# Side-chain swaps in a minibinder for a Euplotidae EF-hand protein

The starting design was a helical minibinder of 94 residues, modeled against an EF-hand domain-containing protein from Euplotidae.

Target sequence: MINPSEFTKEELEGINKTLAELSDPDALKEEVKKIFDSYDADENGYLDRSELKNFLNEISTSLKLKMYIDDTVVDHVFGTIDQDKNHQIELDELEEYVRQFVEKMLPIYSKALEESGE

Starting binder: HEEEEEEREEARRIARILLRRILEVLEETGEEDDLIIFIVLVNTFINLLEAALEAGEIDPREYREQRRELREALRDPELRRDFIRALRAFLEAQ

Modelled complex:
Amino acid sequence: MINPSEFTKEELEGINKTLAELSDPDALKEEVKKIFDSYDADENGYLDRSELKNFLNEISTSLKLKMYIDDTVVDHVFGTIDQDKNHQIELDELEEYVRQFVEKMLPIYSKALEESGE
Amino acid sequence: HEEEEEEREEARRIARILLRRILEVLEETGEEDDLIIFIVLVNTFINLLEAALEAGEIDPREYREQRRELREALRDPELRRDFIRALRAFLEAQ
């Protein structure tokens, strides 16, 4: 549920801080692995589609983003990551996907925060 | 009251800033089919819709119709491109 009042400068600062923290490779790997391990129930080193959905919801919350993650988004991410088509998502594949997301989002939120404060 | 209206106007300003930055990334990278970036764009736009609804600038029926159209765009690349084009034009008119 999205509330316009939650787009305060303080909320923007919180998102930007989290993105900046996760731009550090070791911090990103630690966070991704923590969430990955919490959803890899049989400890086989892979996530299936439903576990990926849980992962995406958790990482969105961890980034303090109010993203609506539905099956269309999950299917898109699953298809993007599972390029070898083994229907299993490995930890290093998730790490790279999240890294690319953070890399793209950090300048967006950094510049937005800078512009909001002038 | 005036404080609440000021907070809503600030939230709208921040949402517009974010929308412009996200659109800029889509243009620079040419990754208009990146659904994750699109969903961030959609969530940011919904904040503008909710501010408009709370201010009485649109009614609940109009809000629900806009939300329906956004969900359809999540499933259809042509609708995503149409939305991005319209949003870009809307922000340039601001």

The binder's first helix lay across target F7 and L12 and the helical stretch from I108 to S116. Its second helix ran from target H76, Y97 and F101, past M67 and M105, to I2 and P4. Binder E31 and D34, in the connecting loop, formed salt bridges with target K104, while the third helix touched target T72.

All structures and binding effects here were computed, and none has been tested experimentally. Each design was made from the incumbent, the best so far, and its swaps were carried forward only if it improved on that incumbent.

## 1. Positions 13 and 18

Swapping R to Q at position 13 and L to F at position 18 was predicted to be damaging. Binder R13 had hydrogen-bonded to the backbone of target S116, whereas Q13 made no steady contact. The bulkier F18 kept target Y109 and gained I108 but left F7, L12 and A112, and the pose shifted. Either swap could have been responsible.

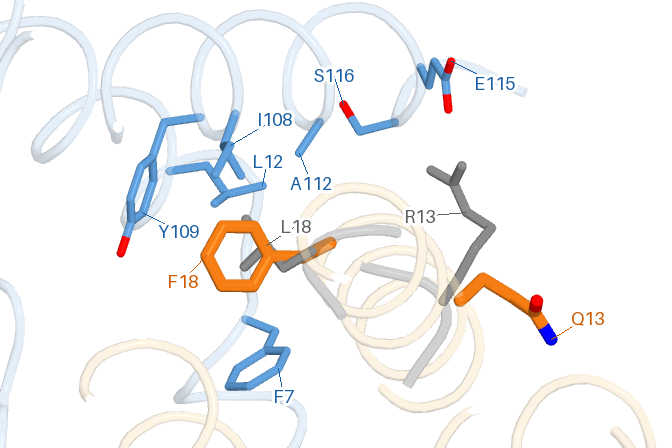
L to F at 18 and R to Q at 13 near target F7, Y109 and S116, with old side chains gray, new ones orange and target residues blue. These views use one predicted model apiece and draw its polar contacts as dashes; the text follows the consensus of the predictions, so the two can differ.

## 2. Position 21

R to V at position 21 was expected to help, and this design became the incumbent. Arginine had packed only against target I108; valine also reached K111 and A112, and binder E24 gained a salt bridge with K111. Removing a positive charge near that lysine may have contributed.

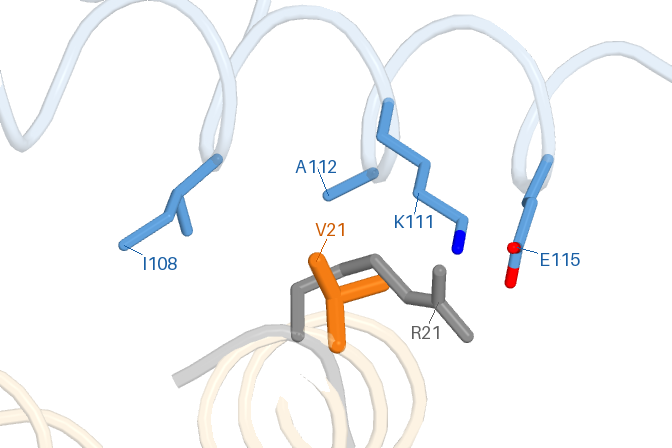
R to V at 21, with target I108, K111 and A112.

## 3. Position 35

L to F at position 35 was predicted to be tolerated. The ring, at the start of the second helix, kept leucine's contact with target H76 and added V73, but the extra packing brought no evident benefit.

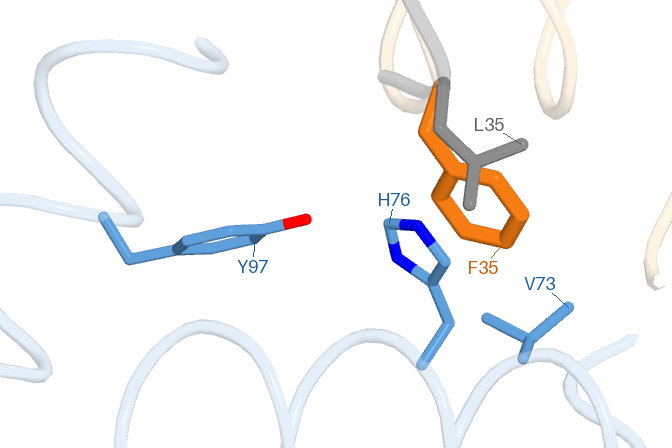
L to F at 35, with target V73 and H76.

## 4. Positions 14 and 47

The calculation favored I to L at position 14 combined with N to I at position 47, giving a new incumbent. Binder L14 met target F7, T8 and K9, just as isoleucine had. Binder I47 packed against target F7, which asparagine had only grazed. Better nonpolar cover of that ring was a plausible cause, although neither swap was tried alone.

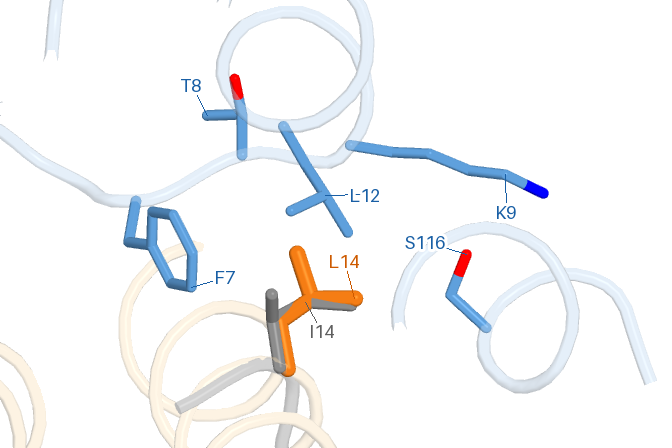
I to L at 14, with target F7, T8 and K9.

## 5. Position 18

L to Q at position 18 was expected to hurt badly. Glutamine kept target Y109 and touched F7 but lost A112. A polar amide was probably costly to bury among these largely nonpolar side chains.

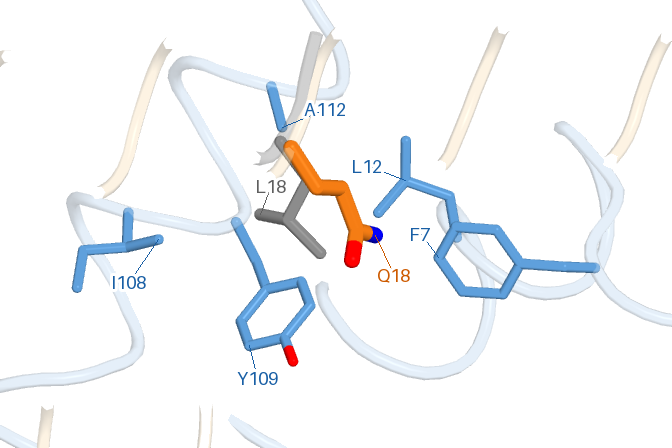
L to Q at 18, with target F7, Y109 and A112.

## 6. Positions 15 and 36

With A to S at position 15 and I to V at position 36, the design was expected to be a much weaker binder. Serine scarcely reached target F7, where alanine had packed. The shorter valine held target F101 but lost Y97, and binder V40 lost target Y109. Packing thinned on both helices, so the blame could not be assigned.

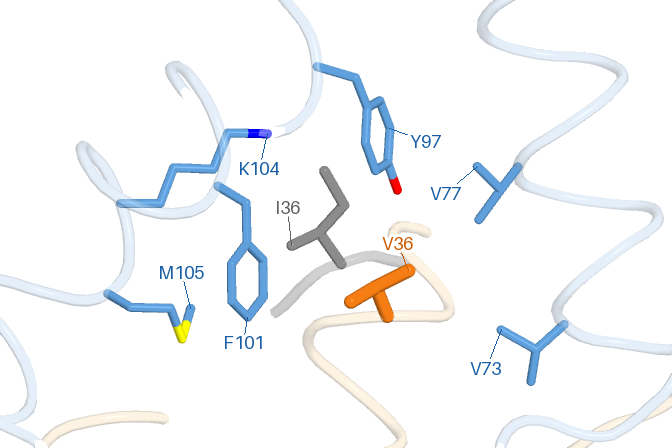
I to V at 36, with target Y97 and F101.

## 7. Position 18

L to I at position 18 left predicted binding about the same. Isoleucine preserved the contacts with target Y109 and A112 and added F7. The site apparently accepted different branching when size and nonpolar character were retained.

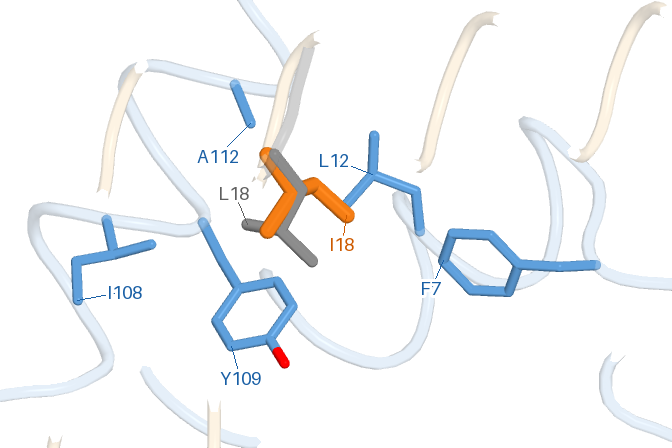
L to I at 18, with target F7, Y109 and A112.

## 8. Positions 21, 50 and 67

V to S at position 21, E to A at position 50 and R to A at position 67 were together predicted to be tolerated. Serine gave up packing on target K111 but hydrogen-bonded to the backbone of I108. Binder A50 touched target I2 as well as P4, while binder position 67 had no steady contact in either form. Valine thus seemed replaceable, at least in this combination.

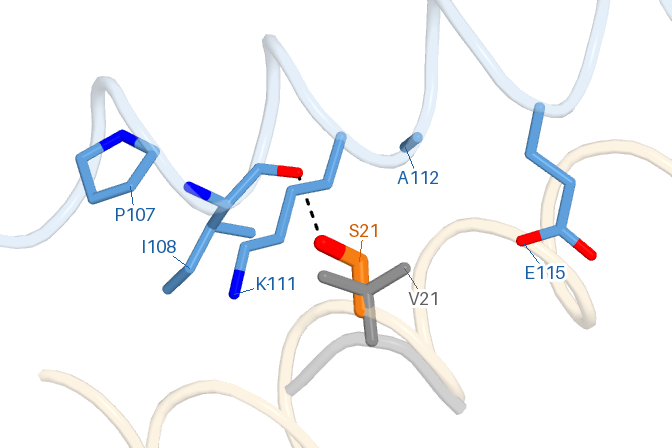
V to S at 21, with target I108, K111 and A112.

## 9. Position 18

The calculation strongly disfavored L to E at position 18. Glutamate hydrogen-bonded to target Y109 and packed against it, but lost A112. The bond probably could not repay the cost of stripping water from a charged group. As with glutamine, polarity seemed ill-suited here.

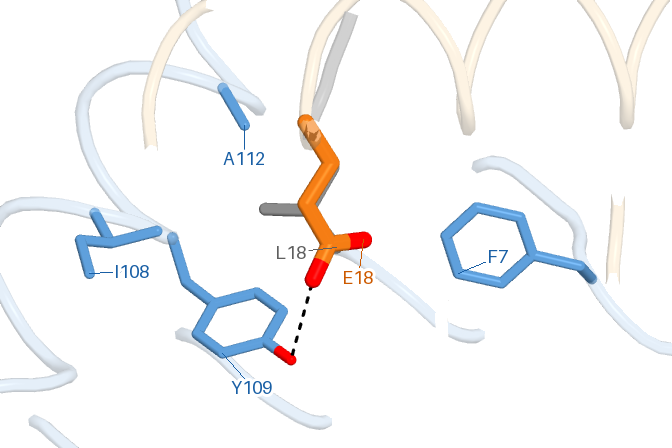
L to E at 18, with target Y109 and A112.

## 10. Positions 35, 36 and 37

L to F at position 35, I to E at position 36 and I to K at position 37 were jointly predicted to be advantageous, and all three entered the incumbent. Binder F35 again added target V73. Binder E36 retained packing on target Y97 and F101 while gaining a hydrogen bond to Y97 and a salt bridge with K104. Binder K37 lay against target M105 and I108, where isoleucine had merely brushed M105.

Since F35 alone had been neutral earlier, the charged pair was the likelier source of the gain. Both can pack through their carbon chains while presenting a polar tip.

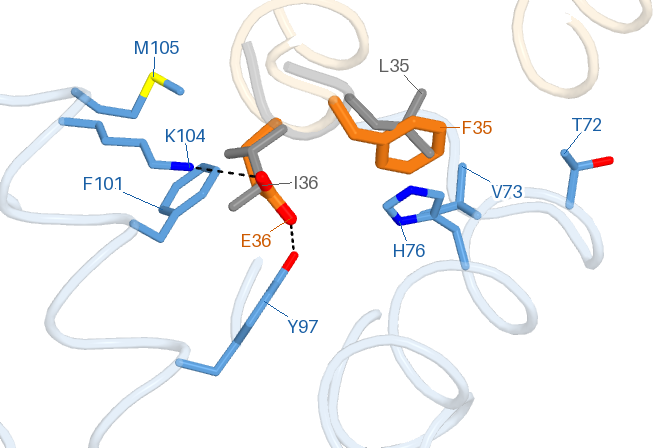
I to E at 36 and L to F at 35, with target V73, H76, Y97, F101 and K104.

## 11. Positions 50, 78 and 89

E to A at position 50, E to Q at position 78 and A to E at position 89 made little predicted difference. Alanine kept target P4 and added I2. The other two positions, on the binder's fourth helix, had no lasting target contact before or after.

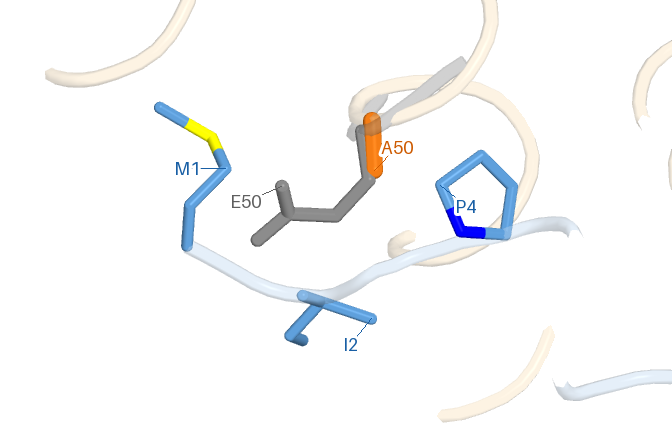
E to A at 50, with target I2 and P4.

## 12. Positions 39 and 50

I to A at position 39 with E to A at position 50 was predicted to be tolerated. Binder A39 lost target V73 and nearly let go of M67, while A50 stayed on P4. Binder V40 picked up target M67, perhaps compensating.

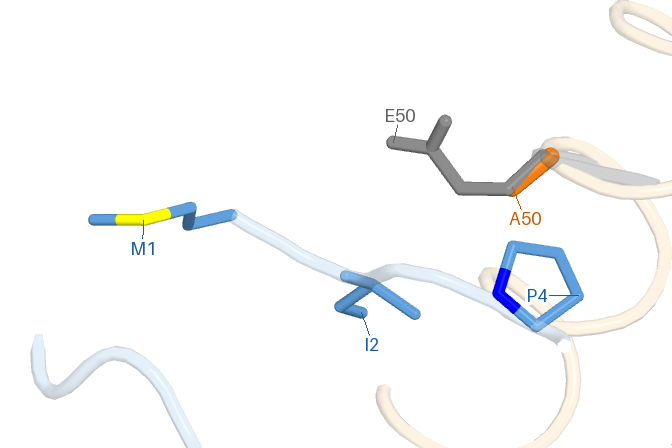
E to A at 50, with target M1, I2 and P4.

## 13. Position 15

A to Y at position 15 was expected to hurt. Tyrosine packed on target F7 as alanine had, but binder L18 lost target A112 and other contacts rearranged. The large ring may have nudged the first helix out of its seat.

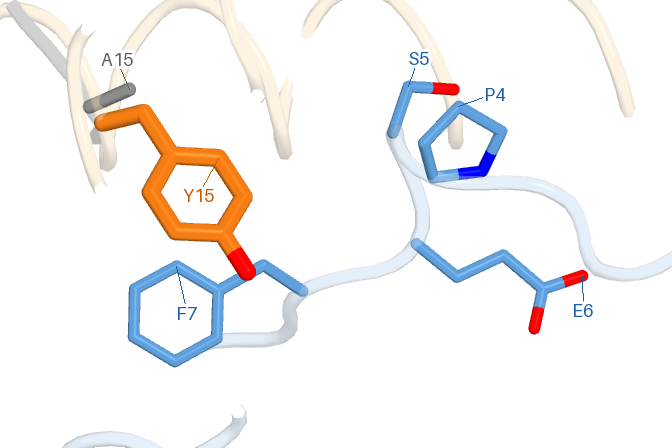
A to Y at 15, with target P4, S5 and F7.

## 14. Position 39

Alone, I to A at position 39 was neutral in the calculation. Packing on target M67 and V73 largely vanished, and binder V40 again took up M67. Isoleucine's contacts therefore appeared dispensable.

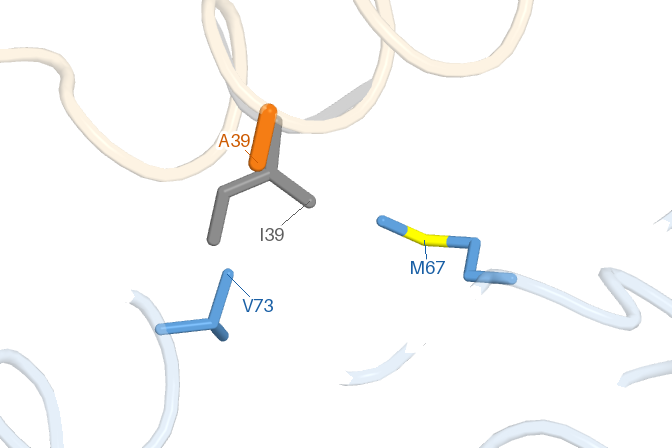
I to A at 39, with target M67 and V73.

## 15. Positions 7, 39 and 75

E to R at position 7, I to A at position 39 and R to K at position 75 were expected neither to help nor to hurt overall. Binder R7 packed on target S5, which glutamate had hardly reached, and A39 shed packing as before. Binder K75 stayed against target T72 without arginine's hydrogen bond.

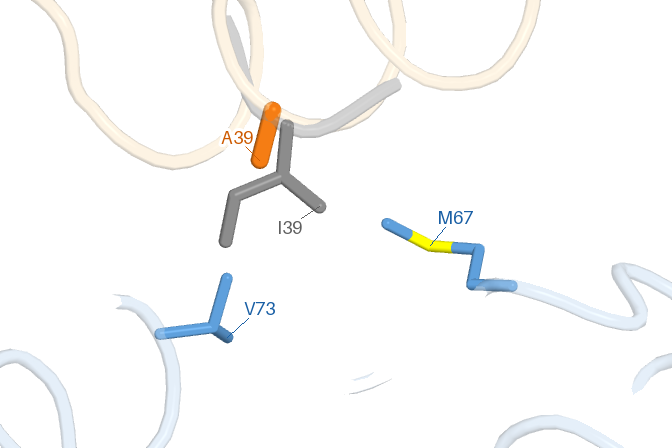
I to A at 39, with target M67 and V73.

## 16. Position 75

R to K at position 75 was predicted to be tolerated by itself. Lysine lost the hydrogen bond to target T72 and kept only a glancing contact, suggesting that this third-helix interaction contributed little.

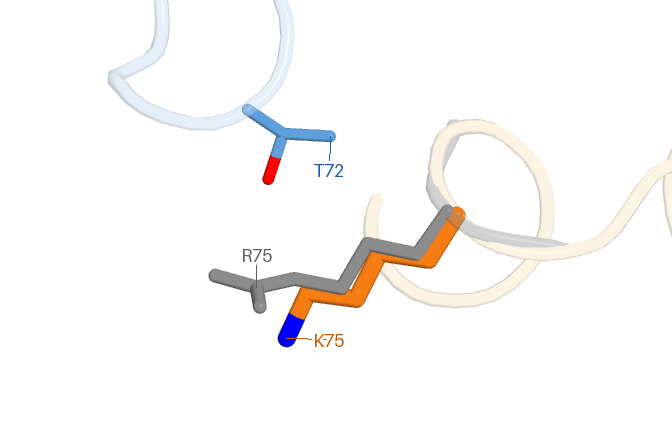
R to K at 75, with target T72.

## 17. Positions 47, 51 and 67

I to M at position 47, A to W at position 51 and R to F at position 67 were predicted to be severely damaging. Previously, binder I47 had packed on target I2 and F7, and A51 on P4, while binder R67 had no steady contact. The variant could not be placed reliably, so its contacts offered no explanation. Crowding by tryptophan near target P4 was one possibility.

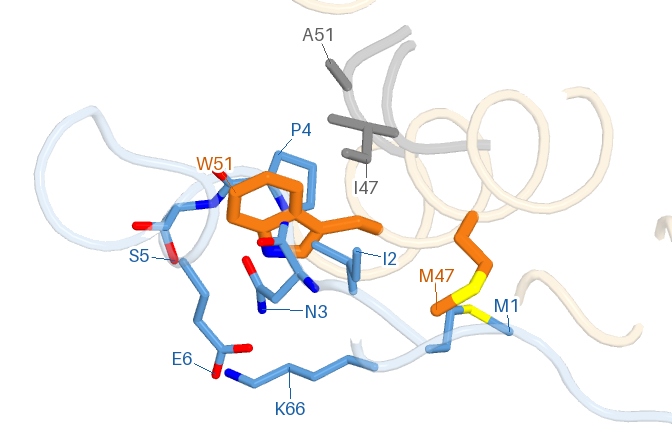
I to M at 47 and A to W at 51, laid onto the incumbent's pose, with target I2 and P4.

## 18. Positions 37, 40 and 54

The calculation disfavored K to W at position 37, V to I at position 40 and E to I at position 54. Binder W37 traded target M105 for K104, I40 lost target Y109, and position 54 stayed on target P4. Binder E36 also lost its salt bridge with target K104. Added bulk may have disturbed this patch, though no swap was isolated.

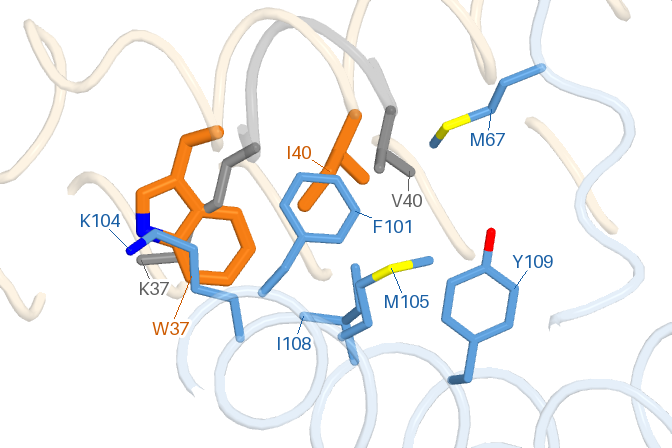
V to I at 40 and K to W at 37, with target F101, K104, M105 and Y109.

## The best design and what the target wants

Design 10 was best overall, with a confidently modeled interface, and was expected to be a much stronger binder than the start. It carried the new binder residues L14, V21, F35, E36, K37 and I47.

Final binder: HEEEEEEREEARRLARILLRVILEVLEETGEEDDFEKFIVLVNTFIILLEAALEAGEIDPREYREQRRELREALRDPELRRDFIRALRAFLEAQ

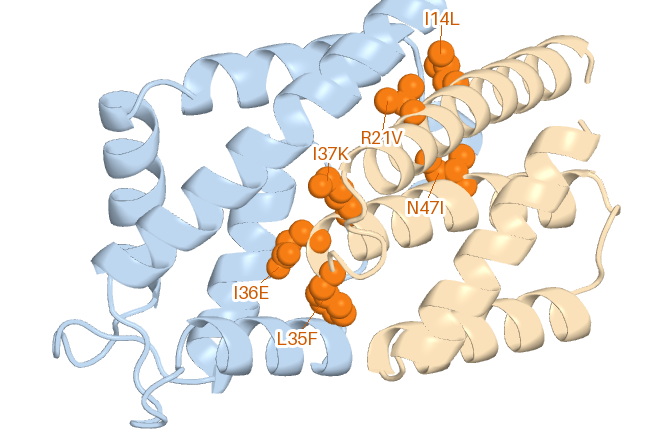
The final complex, with the target pale blue, the binder pale orange and side chains that differ from the start as orange spheres.

On the binder's first helix, the predictions favored leucine or isoleucine at 18 against target Y109 and A112, and a compact residue at 21 beside target I108 and K111. Around target F7 they favored nonpolar cover from binder L14, A15 and I47.

On the second helix, they favored binder E36 reaching target Y97 and K104, K37 lying along target M105 and I108, and V40 against target F101 and Y109, although these were judged only in combinations. Binder positions 35, 39, 50 and 75 were more forgiving.

The clearest things to avoid were glutamine or glutamate at binder position 18 and tyrosine at 15. Combinations that shortened position 36, or added bulk at 37 and 40 or at 51, were also predicted to weaken binding.